The starting design is a nanobody modelled against an archaeal BppU N-terminal domain-containing protein, where it sits across a patch of β-strands and neighbouring loops. All structures and outcomes described here are computer predictions of binding, not measurements.

Target: MKDIEFKLNSTDIHPNSEIKGTITVSYPGRYDGVVINTQILDSNEHITYKSYNGKTISNNVARLFINKDVMIDDKAEFTAVIKFEPTQEYEVKFRASIIEQHKEIESQIIFAKYSN

Starting nanobody: QVQLVESGGGLVQAGGSLRLSCAASGSVSILQFTGWYRQAPGKQRELVAAIMSLGSTDYGDFVKGRFTISRGNAKNTVYLQMNSLSVEDTAVYYCAAGLPGRDINEPNYWGQGTQVTVSS

Structure prediction before any mutation:
Amino acid sequence: MKDIEFKLNSTDIHPNSEIKGTITVSYPGRYDGVVINTQILDSNEHITYKSYNGKTISNNVARLFINKDVMIDDKAEFTAVIKFEPTQEYEVKFRASIIEQHKEIESQIIFAKYSN
Amino acid sequence: QVQLVESGGGLVQAGGSLRLSCAASGSVSILQFTGWYRQAPGKQRELVAAIMSLGSTDYGDFVKGRFTISRGNAKNTVYLQMNSLSVEDTAVYYCAAGLPGRDINEPNYWGQGTQVTVSS
């Protein structure tokens, strides 16, 4: 049985369209939070994270950490967009991980596509 | 429905090479990834390699550059080239595939498996 559940609102991503992800942790031990690491493959561009658990941000980087302290009922939520003009179809790798003391306890990986 | 049929397994000496093939049929166009997974006796099944619908690849850490996943010109066939094999690579190798949104470690469709045995 997995202790992490990661879902995206869609796996077909378009420029400036909202990406919404949810991560539910059922791990029975201690953990510090979750990390989402998003790579747009064959590109030097990054996703832009717009919010997590009600907090507005604007982080144009691959990695987002969501501390357990803001995770009501062990649930993390984030929103994001991809802004750059796609010149091709891109695969986007989302890795959601449970983190304890800088170590990954468990992860889930979902691939999506980014195009016009 | 998607069907997956593996071939190319067998007995090989340590240091040797094998090439596994996976033929996919049915609704292949709906798949997000196809990959190879292995299970040795008494161990959990683990990802060996996966290839995404656009050609990006992902490998298990133990592979360390020894194996290469690729897609054939026919597009419905996926290969695993296994080089520098050791006894620790002995396992049943499964072709498996998943739909969009599926965890790469939990594919939707599975083949029956092909045995790879590496002898010293």

Residues are numbered sequentially along each chain, not by an antibody scheme. The binder's CDR2 loop gathers around target E91. Binder S53, L54 and S56 make backbone hydrogen bonds to it, and the S56 side chain bonds to it too. S53 also hydrogen-bonds to target K113, while L54 lies against target E89, Y90, E91 and K113. Binder M52 rests on target E91 and F111, and binder D58 forms a salt bridge with target K93.

From CDR1, Q32 also meets target F111. In CDR3, D103 forms a salt bridge with target K2 and touches Q108, I104 lies against target I109 with a hydrogen bond between their backbones, and E106 contacts target K2. Each trial mutates the best design so far, called the parent sequence.

Trial 1 is S53T, at the serine that bonds to target E91 and K113. The variant ranks about the same, so the parent sequence stands. Threonine keeps the backbone bond to E91 and loses the bond to K113, while binder D103 gains a hydrogen bond to the backbone of target I109. Either the K113 bond is worth little or the gain offsets it.

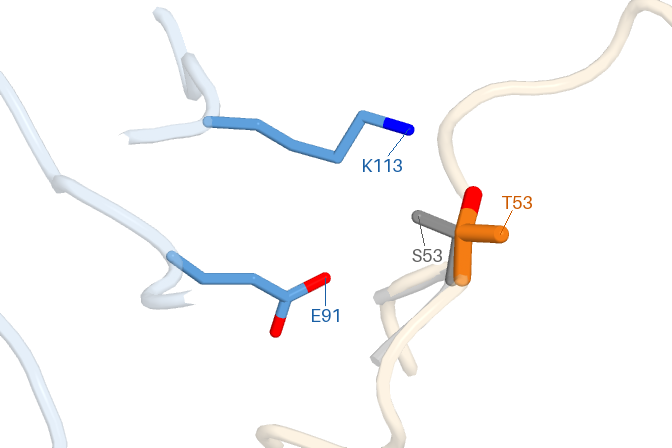
S53T beside target E91 and K113, with the old side chain in gray, the new one in orange and target residues in blue. In every panel, a dashed line is a polar contact in that particular model; only those that persist from model to model count as bonds in the text.

Trial 2, S53R/D103E, changes that serine along with the aspartate paired with target K2. Again the calculation has no real preference, and neither mutation is kept. R53 forms a salt bridge with target E89 but comes near the like charge of K113. E103 trades the K2 salt bridge for a bond to the backbone of target I109, and binder S56 loses its backbone bond to E91. Gains and losses may cancel, though the two mutations cannot be judged separately.

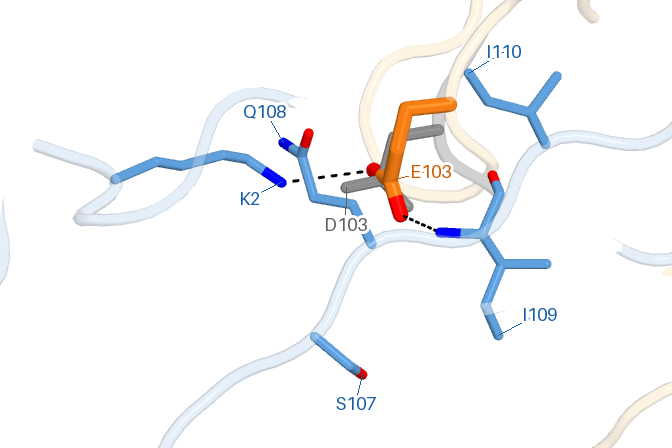
D103E with target K2, Q108, I109 and I110.

Trial 3, L54R, replaces the leucine lying against target E89, Y90, E91 and K113. The variant ranks far lower, and the model cannot place it reliably, so its contacts are unknown. Nearby glutamates might seem to invite arginine, but the site probably needs nonpolar contact with Y90 and the carbon stems of the charged side chains.

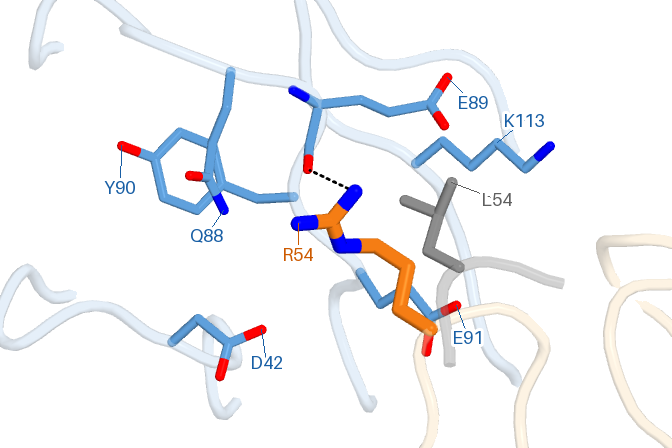
L54R with target E89, Y90, E91 and K113.

Trial 4 is P100V, at a CDR3 proline that only grazes target T11. The modelled interaction gets weaker, and no dependable arrangement of the complex emerges. So light a contact does not explain the loss. Proline restricts the backbone, and its role may be to hold the loop in shape.

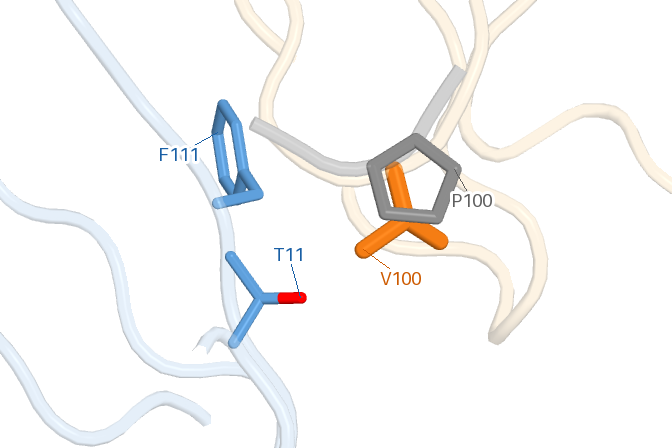
P100V near target T11 and F111.

In trial 5, S56R replaces a serine whose backbone and side chain both bond to target E91. The calculation strongly disfavors it and leaves the binding geometry uncertain. Arginine complements glutamate in charge, but it may be too large for a place that serine fits.

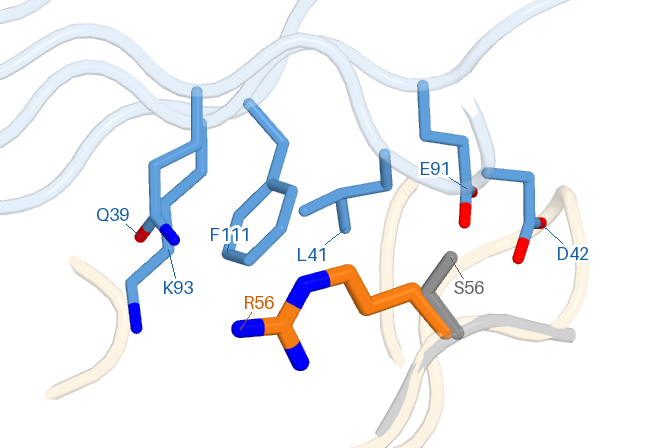
S56R laid onto the earlier design's pose, with target L41, D42, E91 and K93.

Trial 6, S56M, puts an uncharged side chain at the same E91 contact. This variant is also much less likely to bind, by the model, and has no trustworthy placement. Since long side chains fare badly with or without charge, the likely cause is something they share: added bulk, or loss of the hydroxyl.

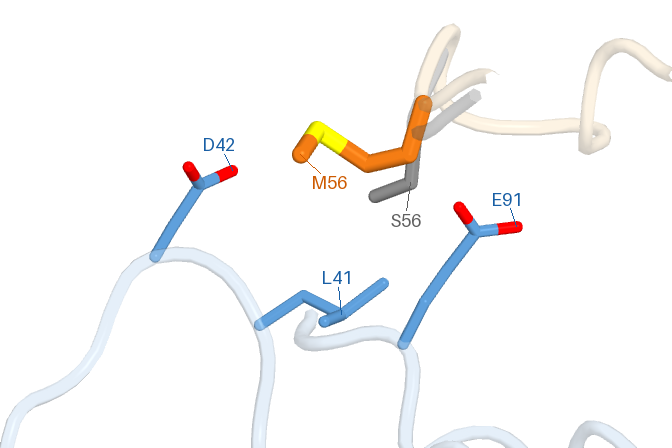
S56M with target L41, D42 and E91.

Trial 7 is G55L, at a glycine in faint contact with target E91. It ranks lower, with no structure firm enough to interpret. Glycine allows turn conformations that other residues strain to adopt, so leucine may distort the stretch of CDR2 that presents its backbone to E91.

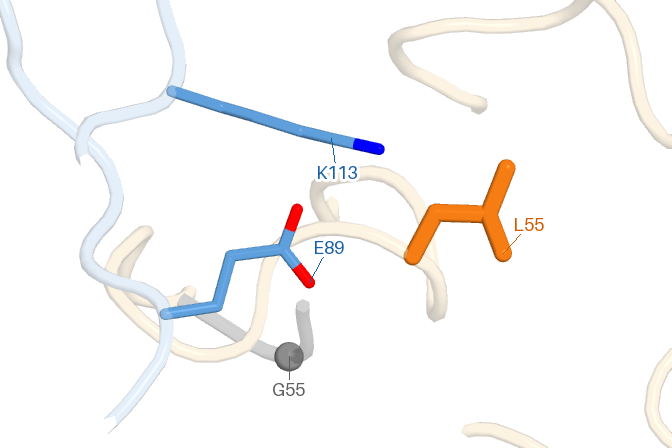
G55L laid onto the earlier design's pose, near target E89 and K113.

Trial 8, M52L, changes the methionine resting on target E91 and F111. The modelled interaction gets stronger, and M52L enters the parent sequence. Leucine touches the same residues, while binder Q32 gains a hydrogen bond to E91 and binder I104 now reaches F111. The shorter, less flexible side chain may let the loops settle more closely around the aromatic ring. Binder S56 loses its bonds to E91 in the process, which suggests that bulk was the greater problem in trials 5 and 6.

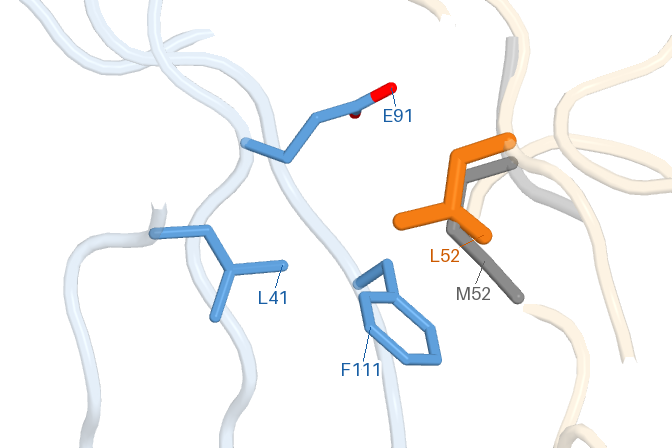
M52L with target L41, E91 and F111.

Trial 9 is Q32G/G101A. The glutamine bonds to target E91 and leans on F111, and the glycine brushes target T11, I110 and F111. The pair ranks far lower, and the model finds no convincing way to seat it. Removing the glutamine side chain could uncover F111, and adding a methyl group at 101 could crowd the target or bend CDR3. Either or both may be responsible.

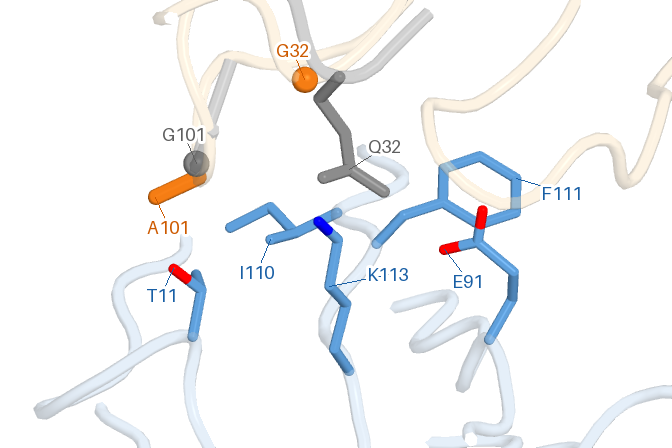
Q32G/G101A with target T11, E91, I110 and F111.

Trial 10, D58E, lengthens the acid that pairs with target K93 and, in this parent sequence, also touches F111. It is favored by the calculation, and the parent sequence becomes M52L/D58E. Glutamate keeps those contacts and also lies against K93, while binder S53 gains a further hydrogen bond to target E91. The extra methylene probably improves the fit while preserving the charge pair.

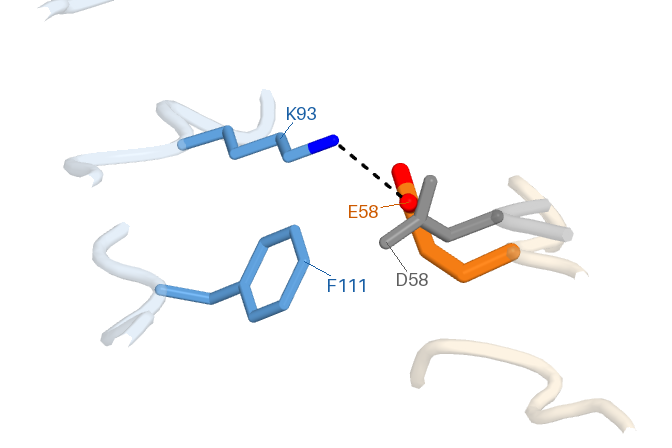
D58E with target K93 and F111.

Trial 11 is R102Q, at an arginine that only skims target I109 and I110. The ranking is essentially unchanged, and arginine stays. Glutamine makes the same marginal contacts, suggesting that the interface depends little on a positive charge here.

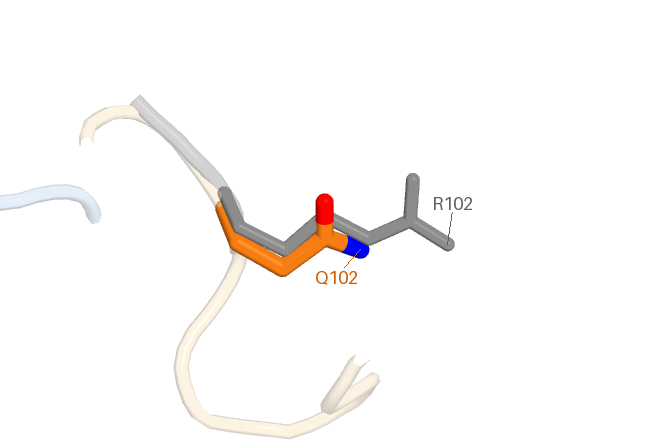
R102Q, with no target residue close enough to be drawn.

Trial 12, D103R, reverses the charge of the residue that bridges to target K2 and touches Q108. The modelled interaction gets much weaker. Arginine contacts target Q108 and I110 and bonds to the backbone of F6, but the salt bridge is gone. These new contacts apparently cannot make up for putting a positive charge where an acid faced a lysine.

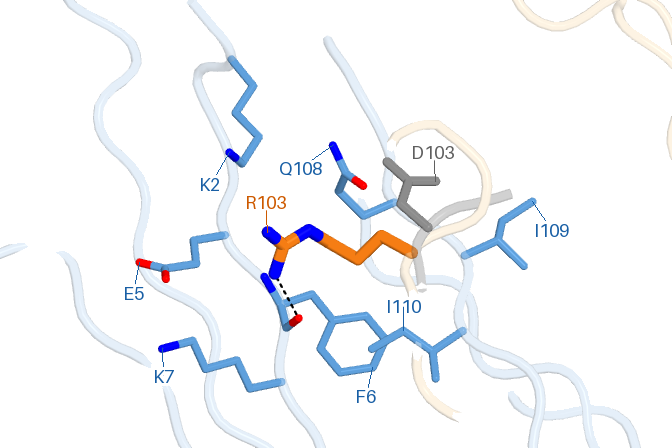
D103R with target K2, F6, Q108 and I110.

Trial 13, L52I/E106R, changes the leucine on target E91 and F111 and the glutamate beside target K2. The variant ranks about level with the parent sequence and is not carried forward. Both new residues keep the old partners, although binder P100 loses contact with target T11. Unless opposing effects cancel, position 52 accepts either branched isomer, and charge matters less at 106, which had no salt bridge, than at 103.

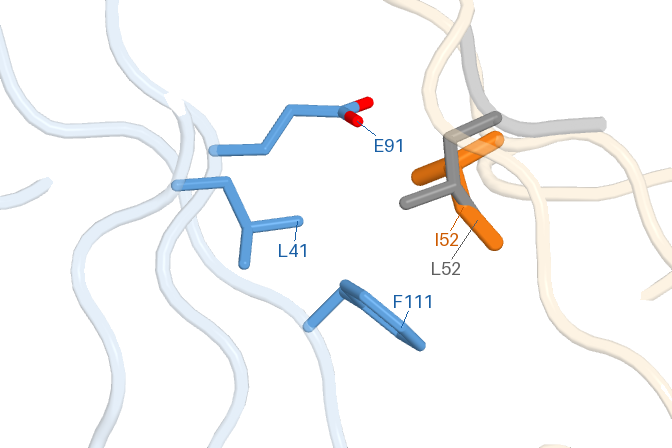
L52I with target L41, E91 and F111.

Trial 14 is G101I/R102N. The glycine lightly touches target T11, I110 and F111, and the arginine is at the fringe of I109 and I110. By the model, this variant is far less likely to bind. The contacts explain little, since only the faint one between position 101 and F111 disappears. R102Q was tolerated and both variants lacking G101 fared badly, so suspicion falls on losing glycine, though no trial isolates that change.

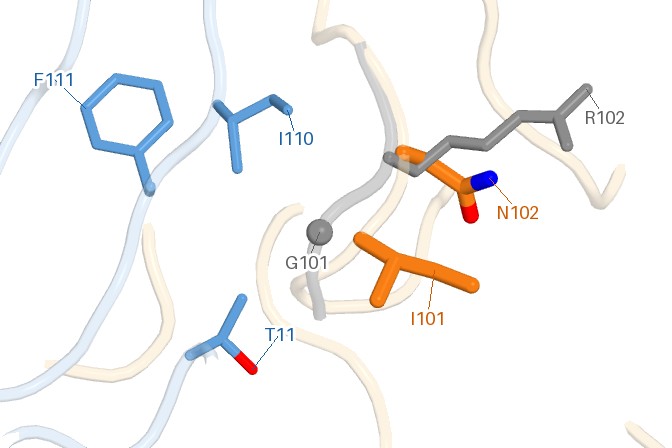
G101I/R102N near target T11, I110 and F111.

Trial 15, L52R/I104L, alters two residues that touch target F111; L52 also meets E91, and I104 pairs with the backbone of I109. The combination is heavily disfavored by the calculation, and its position on the target is unresolved. Methionine, leucine and isoleucine are all accommodated at 52, so a long charged side chain there is a plausible cause, but I104L may contribute.

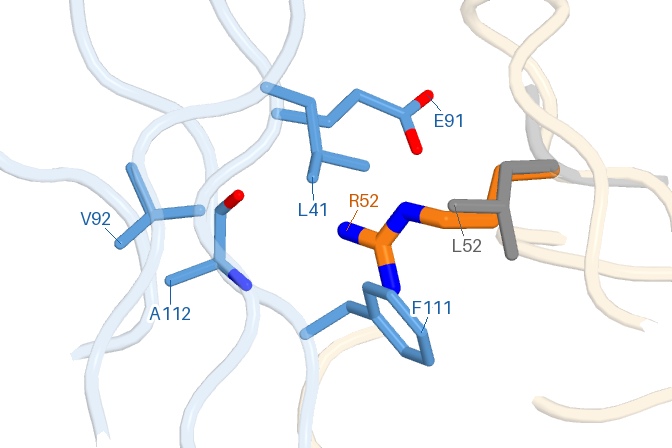
L52R laid onto the earlier design's pose, with target L41, E91 and F111.

Trial 16, I104V, trims a carbon from the isoleucine lying against target I109 and F111. It ranks lower. Valine keeps the backbone hydrogen bond and the F111 contact but no longer nestles against I109. The longer side chain seems to add hydrophobic contact that backbone pairing alone cannot replace.

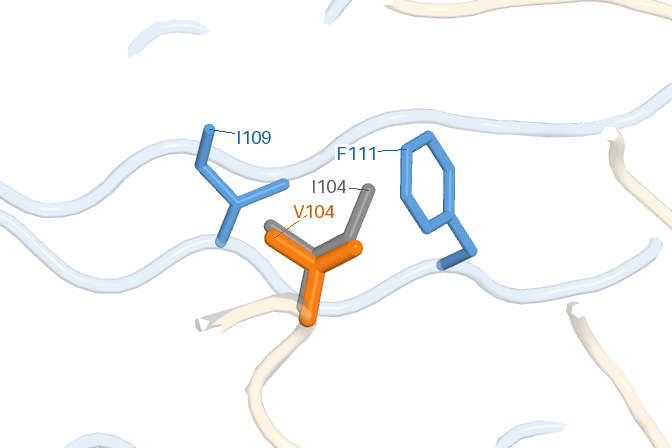
I104V with target I109 and F111.

Trial 17 is D103V, again at the aspartate that meets target K2 and Q108. The variant ranks far below the parent sequence. Valine touches target Q108 and I110 but cannot form the salt bridge, and binder P100 loses contact with T11. Positive and neutral replacements both do badly, whereas glutamate was tolerated alongside S53R even without the bridge. Negative charge in this area may therefore matter more than one exact pairing.

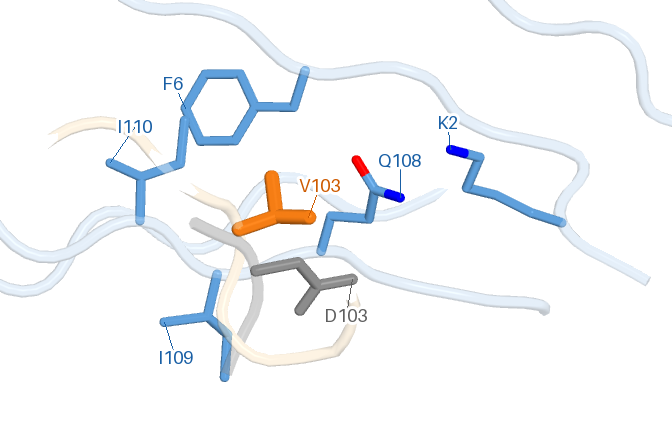
D103V with target K2, Q108, I109 and I110.

In trial 18, L54F puts a ring in place of the leucine against target E89, Y90, E91 and K113. The modelled interaction weakens. Phenylalanine keeps all these neighbours and the backbone bond to E91, so the contacts offer no explanation. Taken with L54R, the result suggests that leucine's size and shape suit this site better than a larger side chain does.

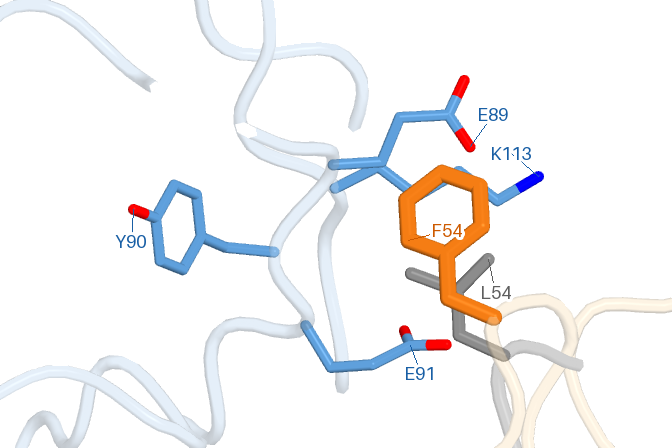
L54F with target E89, Y90, E91 and K113.

Trial 19 is Q32L/N105D. In this parent sequence the glutamine rests on target F111, and the asparagine has no consistent target contact. The variant ranks far higher, and both mutations are kept. L32 offers F111 a wholly nonpolar side chain, and D105 forms a new salt bridge with target K2. Binder G101 gains a backbone-to-backbone hydrogen bond with F111, while binder S53 loses its bond to K113. Better cover of the ring and another acid at the lysine could both help, and the trial does not separate them.

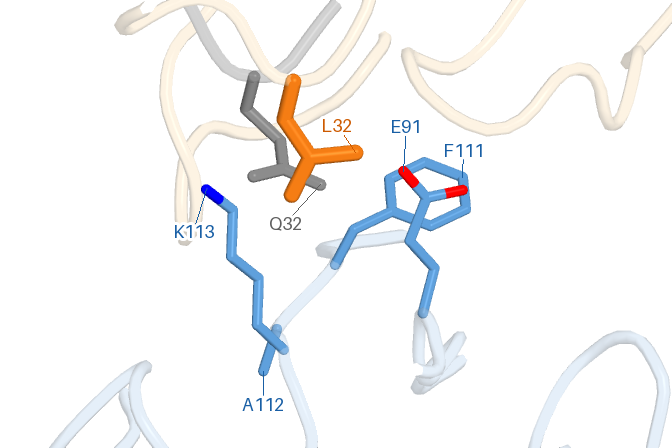
Q32L with target E91, F111, A112 and K113.

The best design overall is Q32L/M52L/D58E/N105D, which ranks far above the start and has a confidently predicted interface.

Final nanobody: QVQLVESGGGLVQAGGSLRLSCAASGSVSILLFTGWYRQAPGKQRELVAAILSLGSTEYGDFVKGRFTISRGNAKNTVYLQMNSLSVEDTAVYYCAAGLPGRDIDEPNYWGQGTQVTVSS

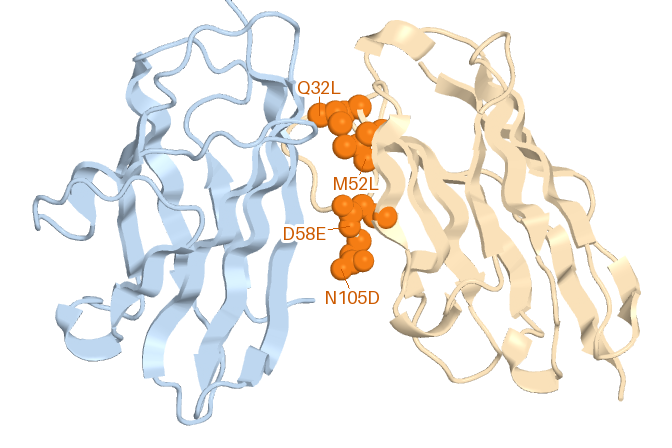
The whole final complex, with the target in pale blue, the binder in pale orange and the side chains that differ from the start as orange spheres.

The predictions favor a binder that covers target F111 and I109 with medium-sized aliphatic side chains, here L32, L52 and I104, while the backbone at binder G101 and I104 pairs with that target strand. They also favor acids facing the target's lysines: glutamate at binder 58 for K93, and aspartates at 103 and 105 for K2. The support for L32 and D105 applies to them as a pair. Around target E91, the preferred CDR2 offers backbone hydrogen bonds from 53 and 54, with leucine at 54 and small residues at 55 and 56.

Binder positions 53, 102 and 106 appear more forgiving. By the model, the changes to avoid are larger side chains at 54, 55 or 56, loss of the negative charge at 103, shortening of I104 and replacement of P100. On the less direct evidence of paired mutations, the predictions also favor keeping glycine at 101 and keeping position 52 nonpolar.